# Residue replacements in a minibinder against a PhoU domain-containing protein

The target is a PhoU domain-containing protein from Gemmataceae.

Target sequence: MDEIAELRDALDRLHAAMDDLVVRGVRAAGSAHLARLTSLRDEFRTAGAEHLAEKLTTLVDAVQAGERSAAGALMRAVTTFRLFDRMLTLEVARGVLAPPPPAPEFGDEDAHEEDA

Starting binder: MSKKEFIKEAKKELKEILKDLEPIMSKKELKKFYKKLIKIVKKALKNQDKVSSKRAKRFVMIFINMLKILIKEDPKFLNMSKEDKVDVLMELVD

All structures and binding outcomes here are computed predictions rather than measurements.

## Lysine 76 to valine

Binder Lys76, in helix 4, rests against target Arg86. Valine may leave the binder about as potent at binding as the starting design, which remains the current lead. Val76 has no persistent target contact, suggesting that the pairing of positive side chains contributes little.

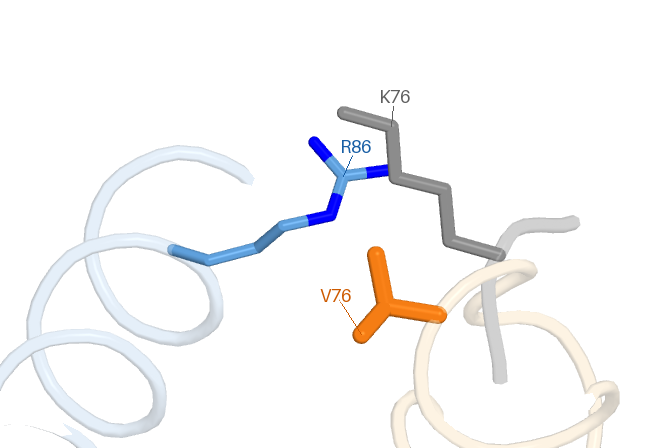
Lysine 76 to valine near target Arg86, with the old side chain gray, the new one orange and target residues blue. Only one of the repeated predictions is pictured each time, with dashes for its possible hydrogen bonds; the discussion ignores those that don't recur across predictions.

## Arginine 55 to alanine

Binder Arg55, in helix 3, forms salt bridges with target Glu3 and Glu6, hydrogen-bonds to the Thr46 backbone and touches Ala47. Alanine is expected to lower affinity and is not kept. The variant has no reliable pose, probably because a methyl group cannot supply these polar anchors.

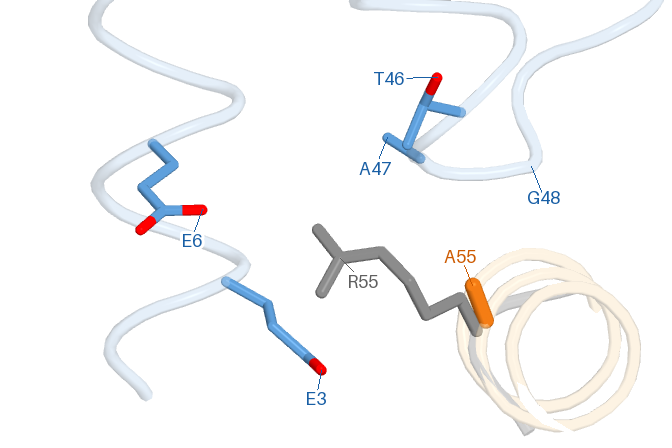
Arginine 55 to alanine, with target Glu3, Glu6, Thr46, Ala47 and Gly48.

## Alanine 56 to glycine

Binder Ala56, in helix 3, grazes target Gly48. With glycine, the modelled interaction is essentially preserved, and the current lead stands. Gly56 makes the same marginal contact, so the methyl group appears dispensable.

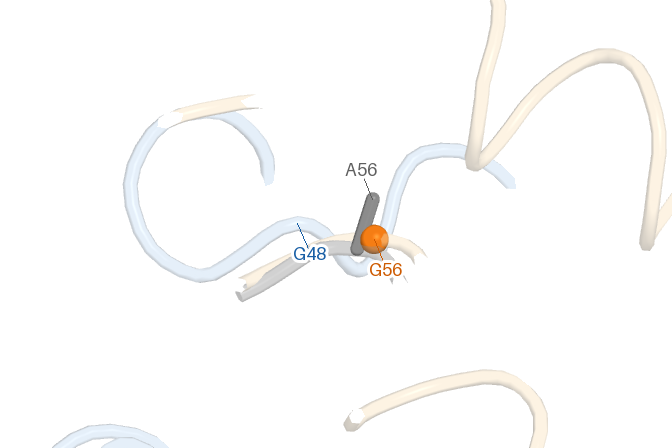
Alanine 56 to glycine near target Gly48, with the old binder superimposed on the new pose.

## Isoleucine 40 to serine, methionine 61 to tyrosine and isoleucine 69 to arginine

Binder Ile40, in helix 2, lies against target His51. In helix 3, Met61 has no stable contact, while Ile69 meets target Leu90, Glu91 and Arg94. Together, the replacements may make the binder less potent at binding, and they are dropped.

The pose shifts: Ser40 still touches His51, Tyr61 reaches Pro104, and Arg69 pairs with Glu91 but sits near the like-charged Arg94. Repulsion and lost hydrophobic packing could contribute, although no replacement is isolated.

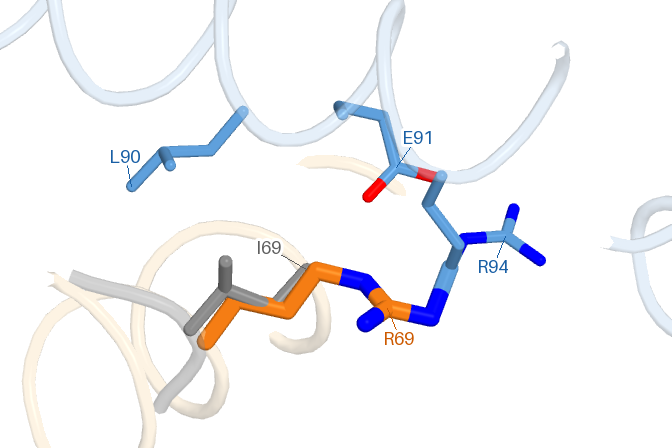
Isoleucine 69 to arginine, with target Leu90, Glu91 and Arg94.

## Arginine 58 to serine

Binder Arg58, in helix 3, packs against target Glu3 and Pro104. Serine is expected to reduce affinity and is not adopted. No dependable pose emerges, suggesting that a long, positive side chain helps locate the binder beside Glu3.

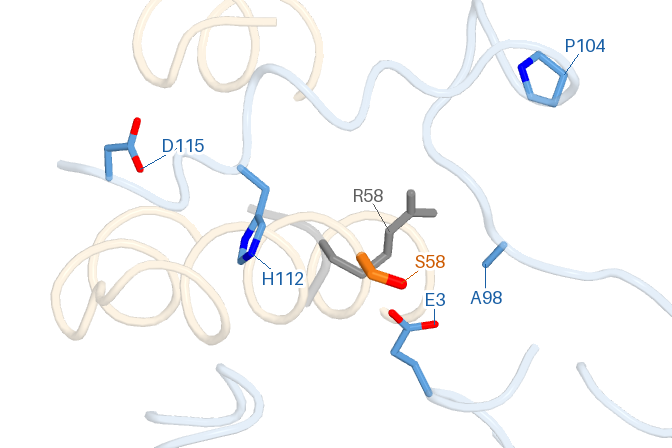
Arginine 58 to serine, with target Glu3, Ala98, Pro104, His112 and Asp115.

## Methionine 66 to glycine

Binder Met66, in helix 3, contacts target Phe84, Met87, Leu88 and Glu91. In the glycine variant, the predicted interaction is strengthened, making this the current lead.

Gly66 only brushes Met87 and Glu91, and the pose shifts. Binder Lys43 gains target Glu50, while binder Arg55, Phe59 and Leu70 lose Ala47, Leu52 and Leu83, respectively. Removing the side chain may let the helix settle more favorably, though the contacts alone do not explain the gain.

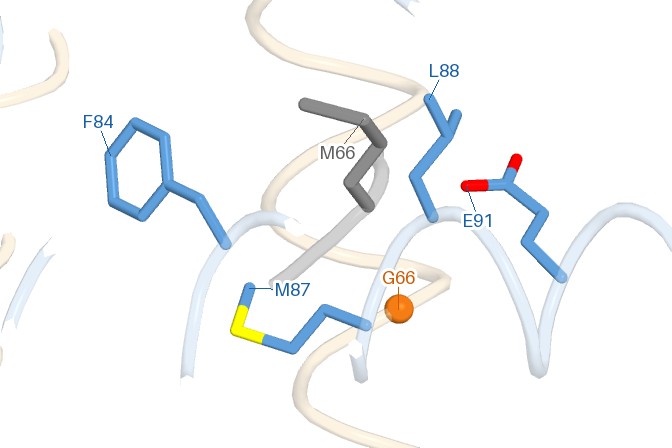
Methionine 66 to glycine, with target Phe84, Met87, Leu88 and Glu91.

## Isoleucine 40 to leucine

Binder Ile40 leans on target His51. Leucine may render the binder far less potent at binding than the current lead and is discarded. Leu40 still touches His51, and binder Met1 gains target Phe106. Side-chain branching may matter, but these contacts do not account for so large a loss.

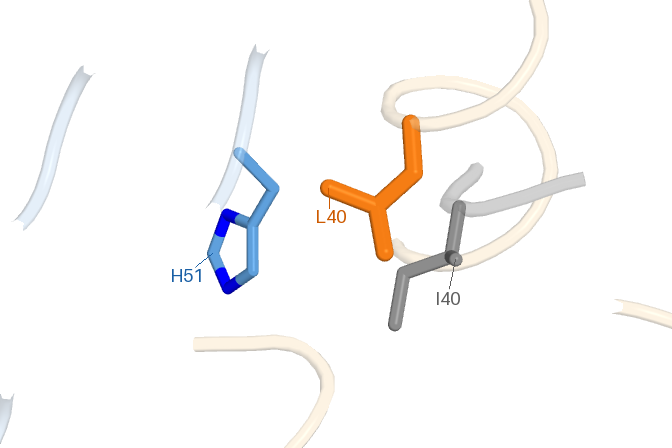
Isoleucine 40 to leucine beside target His51.

## Glutamine 48 to arginine

Binder Gln48, in a loop, only skims target Arg45, Thr46 and Gly48. Arginine is expected to raise affinity and joins the current lead. Arg48 hydrogen-bonds to the backbone of Arg45 and Thr46, and binder Arg55 regains target Ala47. Arginine's greater reach probably suits the carbonyls exposed at the end of this target helix.

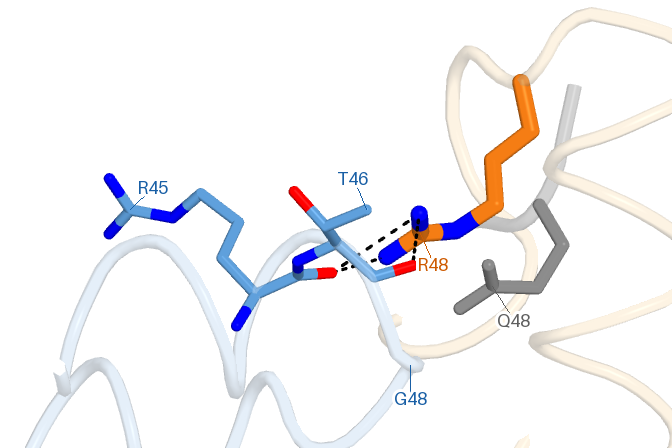
Glutamine 48 to arginine, with target Arg45, Thr46 and Gly48.

## Glutamate 91 to glutamine

Binder Glu91, in helix 5, forms a salt bridge with target Arg76 and touches Thr79. With glutamine, the computed interaction is stronger, and the replacement is carried forward. Gln91 keeps Thr79 but loses the salt bridge, while binder Ile62 gains target Glu3. A neutral amide may be cheaper to bury here than a carboxylate.

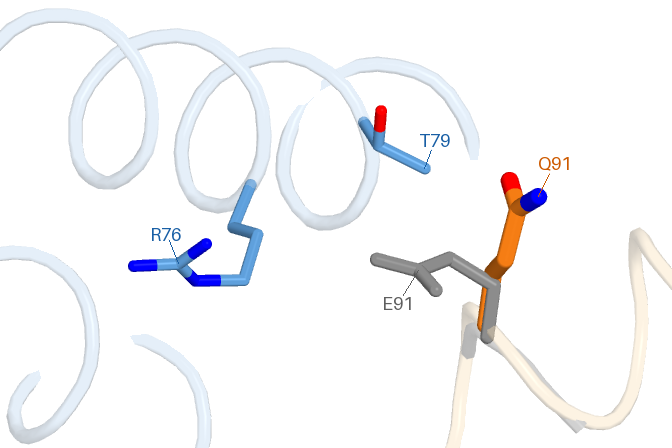
Glutamate 91 to glutamine, with target Arg76 and Thr79.

## Leucine 70 to tyrosine

Binder Leu70, in helix 3, sits against target Met87 and Leu90. Tyrosine may make the binder much less potent at binding, so leucine stays. Tyr70 touches Arg86 and Leu90 but not Met87. Binder Ile62 loses target Glu3 and Leu7, and binder Asn65 loses its hydrogen bond to target Glu91. The bulky ring probably disturbs packing along the helix.

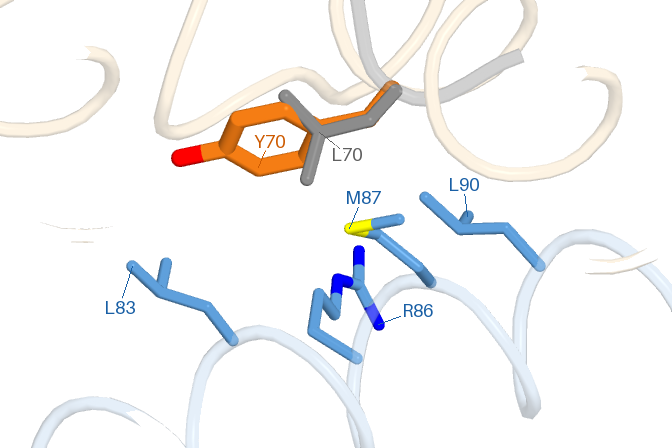
Leucine 70 to tyrosine, with target Leu83, Arg86, Met87 and Leu90.

## Lysine 76 to glutamate

Binder Lys76 lies near the like-charged target Arg86. Glutamate is expected to lower affinity, and the current lead is unchanged. Glu76 forms a salt bridge with Arg86, while binder Ile62 loses target Glu3. The contacts offer no clear explanation, but charge complementarity here seems insufficient by itself.

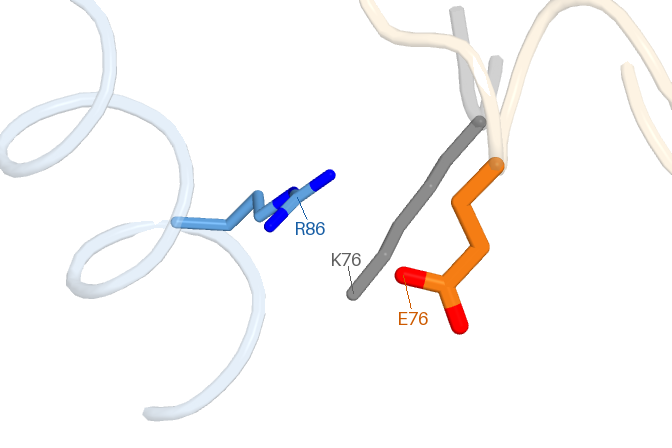
Lysine 76 to glutamate beside target Arg86.

## Isoleucine 40 to proline, phenylalanine 59 to tyrosine and phenylalanine 63 to valine

Binder Ile40 touches target His51. In helix 3, Phe59 contacts target Leu7, Gly48, Ala49 and Phe84, and Phe63 contacts Phe84 and Met87. In this variant, the predicted interaction is greatly weakened, and none of the replacements is kept.

No credible pose is found. Proline could distort helix 2, tyrosine could bury a hydroxyl and valine could leave a cavity, but their effects cannot be separated.

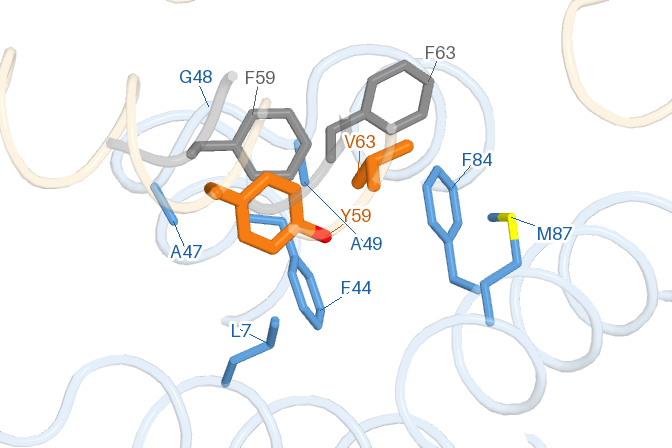
Phenylalanine 59 to tyrosine and phenylalanine 63 to valine, with target Leu7, Phe44, Ala47, Gly48, Ala49, Phe84 and Met87.

## Glycine 66 to alanine

Binder Gly66 lightly touches target Met87 and Glu91. Alanine may render the binder far less potent at binding, so glycine is retained. Ala66 presses against Met87 and the pose shifts, separating binder Ala44 from target Gly48, and binder Ile62 from target Glu3 and Leu7. Together with the methionine comparison, this suggests that the favored pose leaves no room for a side chain.

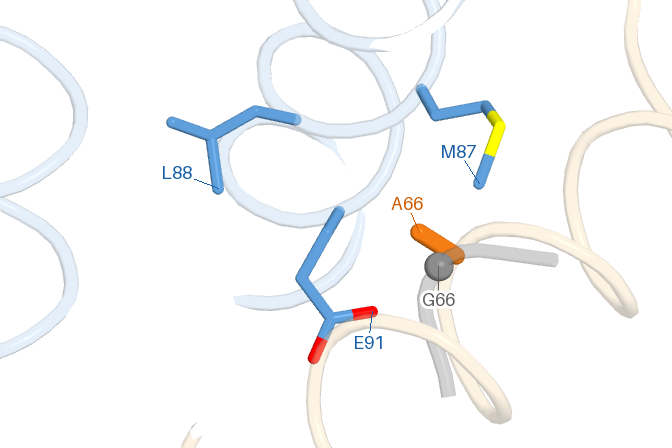
Glycine 66 to alanine, with target Met87, Leu88 and Glu91.

## Alanine 44 to serine

Binder Ala44, in helix 2, rests on target Gly48. Serine is expected to leave affinity roughly intact, and the current lead stands. Ser44 hydrogen-bonds to the Gly48 backbone, and the binder's Gly66 backbone bonds to target Glu91. However, binder Arg48 loses its bond to target Thr46, and binder Ile62 loses target Glu3, so gains and losses may cancel.

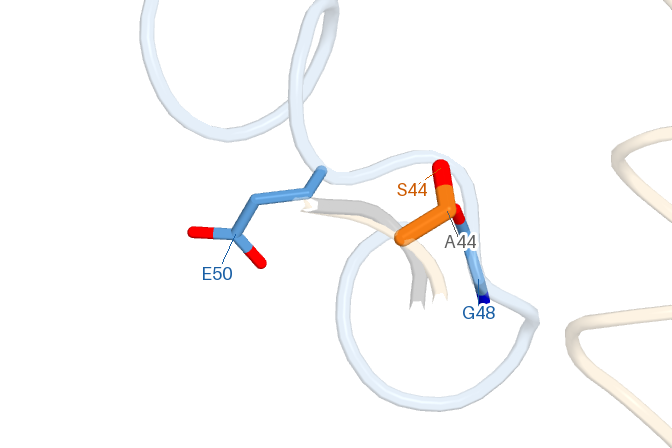
Alanine 44 to serine, with target Gly48 and Glu50.

## Alanine 44 to serine, isoleucine 69 to threonine and lysine 76 to glutamate

Binder Ala44 touches target Gly48, Ile69 meets target Leu90, Glu91 and Arg94, and Lys76 lies near target Arg86. In this variant, the modelled interaction is strengthened, and all three replacements enter the current lead.

Ser44 grazes Glu50, Thr69 keeps only Leu90, and Glu76 pairs with Arg86. Binder Phe59 gains target Leu52, and binder Ile62 gains Phe84 and Leu88, although binder Arg48 loses its hydrogen bonds to the target backbone. Better hydrophobic packing may explain the gain. Neither Ser44 nor Glu76 helps alone, but Thr69 is never tested alone, so the benefit could depend on the combination.

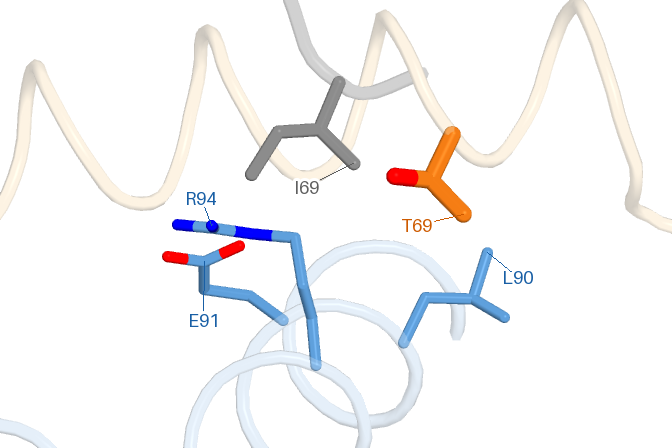
Isoleucine 69 to threonine, with target Leu90, Glu91 and Arg94.

## Lysine 57 to arginine

Binder Lys57, in helix 3, has no lasting target contact. Arginine may leave the binder about equally potent at binding and is not adopted. Arg57 also stays unengaged, probably making the exchange of positive side chains immaterial.

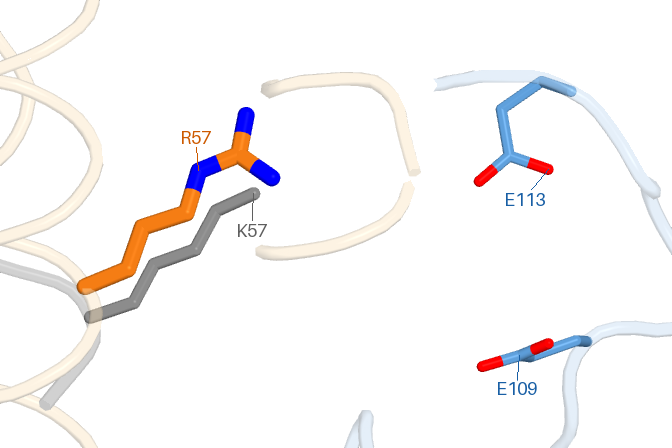
Lysine 57 to arginine, with target Glu109 and Glu113.

## Lysine 50 to arginine

Binder Lys50, in helix 3, likewise lacks a consistent target partner. Arginine is expected to leave affinity about the same, and lysine stays. Arg50 finds no steady partner either, suggesting that the target's acidic tail offers little purchase here.

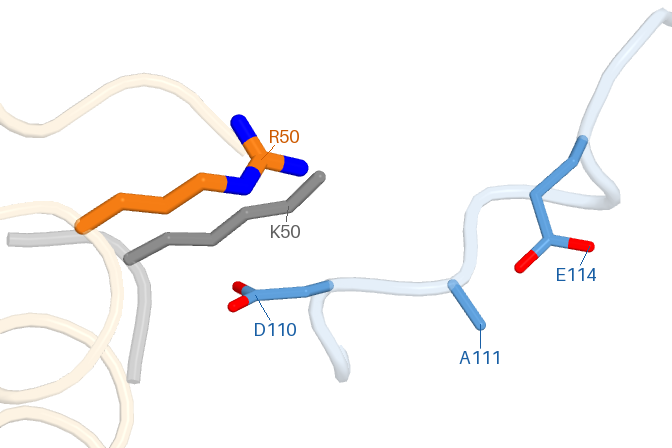
Lysine 50 to arginine, with target Asp110, Ala111 and Glu114.

## Aspartate 49 to glutamate

Binder Asp49, in a loop, makes no stable target contact. With glutamate, the predicted interaction is largely preserved, and the current lead stands. Glu49 remains unengaged, and a new contact between binder Arg48 and target Glu50 apparently adds little.

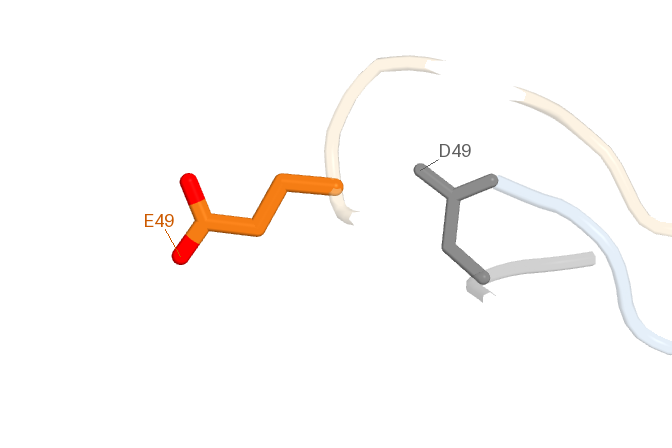
Aspartate 49 to glutamate, with the old binder superimposed on the new pose and no target residue close enough to draw.

## Final design

The best design carries Ser44, Arg48, Gly66, Thr69, Glu76 and Gln91. It is predicted to bind far better than the starting binder, with a confidently modelled interface.

Final binder: MSKKEFIKEAKKELKEILKDLEPIMSKKELKKFYKKLIKIVKKSLKNRDKVSSKRAKRFVMIFINGLKTLIKEDPEFLNMSKEDKVDVLMQLVD

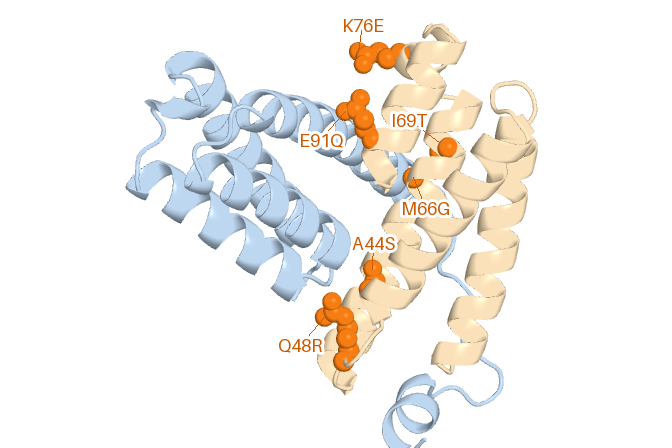
The final complex, with the target pale blue, the binder pale orange and side chains that differ from the start as orange spheres.

## What the predictions favor

The predictions favor a hydrophobic face on binder helix 3, where Phe59, Ile62, Phe63, Leu67 and Leu70 cover a target patch including Leu52, Leu83, Phe84, Met87 and Leu88. Binder Val88 and Leu92 extend this packing. Glycine is preferred at binder position 66, apparently to allow a close approach.

Around this core, the target favors arginine at binder positions 55 and 58, beside its acidic Glu3 and Glu6, and at position 48, which finally pairs with target Glu50. Isoleucine suits binder position 40, and neutral glutamine suits position 91. Ser44, Thr69 and Glu76 are supported only as a set.

The predictions argue against short side chains at binder positions 55 and 58, even alanine at 66, tyrosine at 70 and leucine at 40. Conservative replacements at 49, 50, 56 and 57 offer little, and an added salt bridge does not by itself ensure better predicted binding.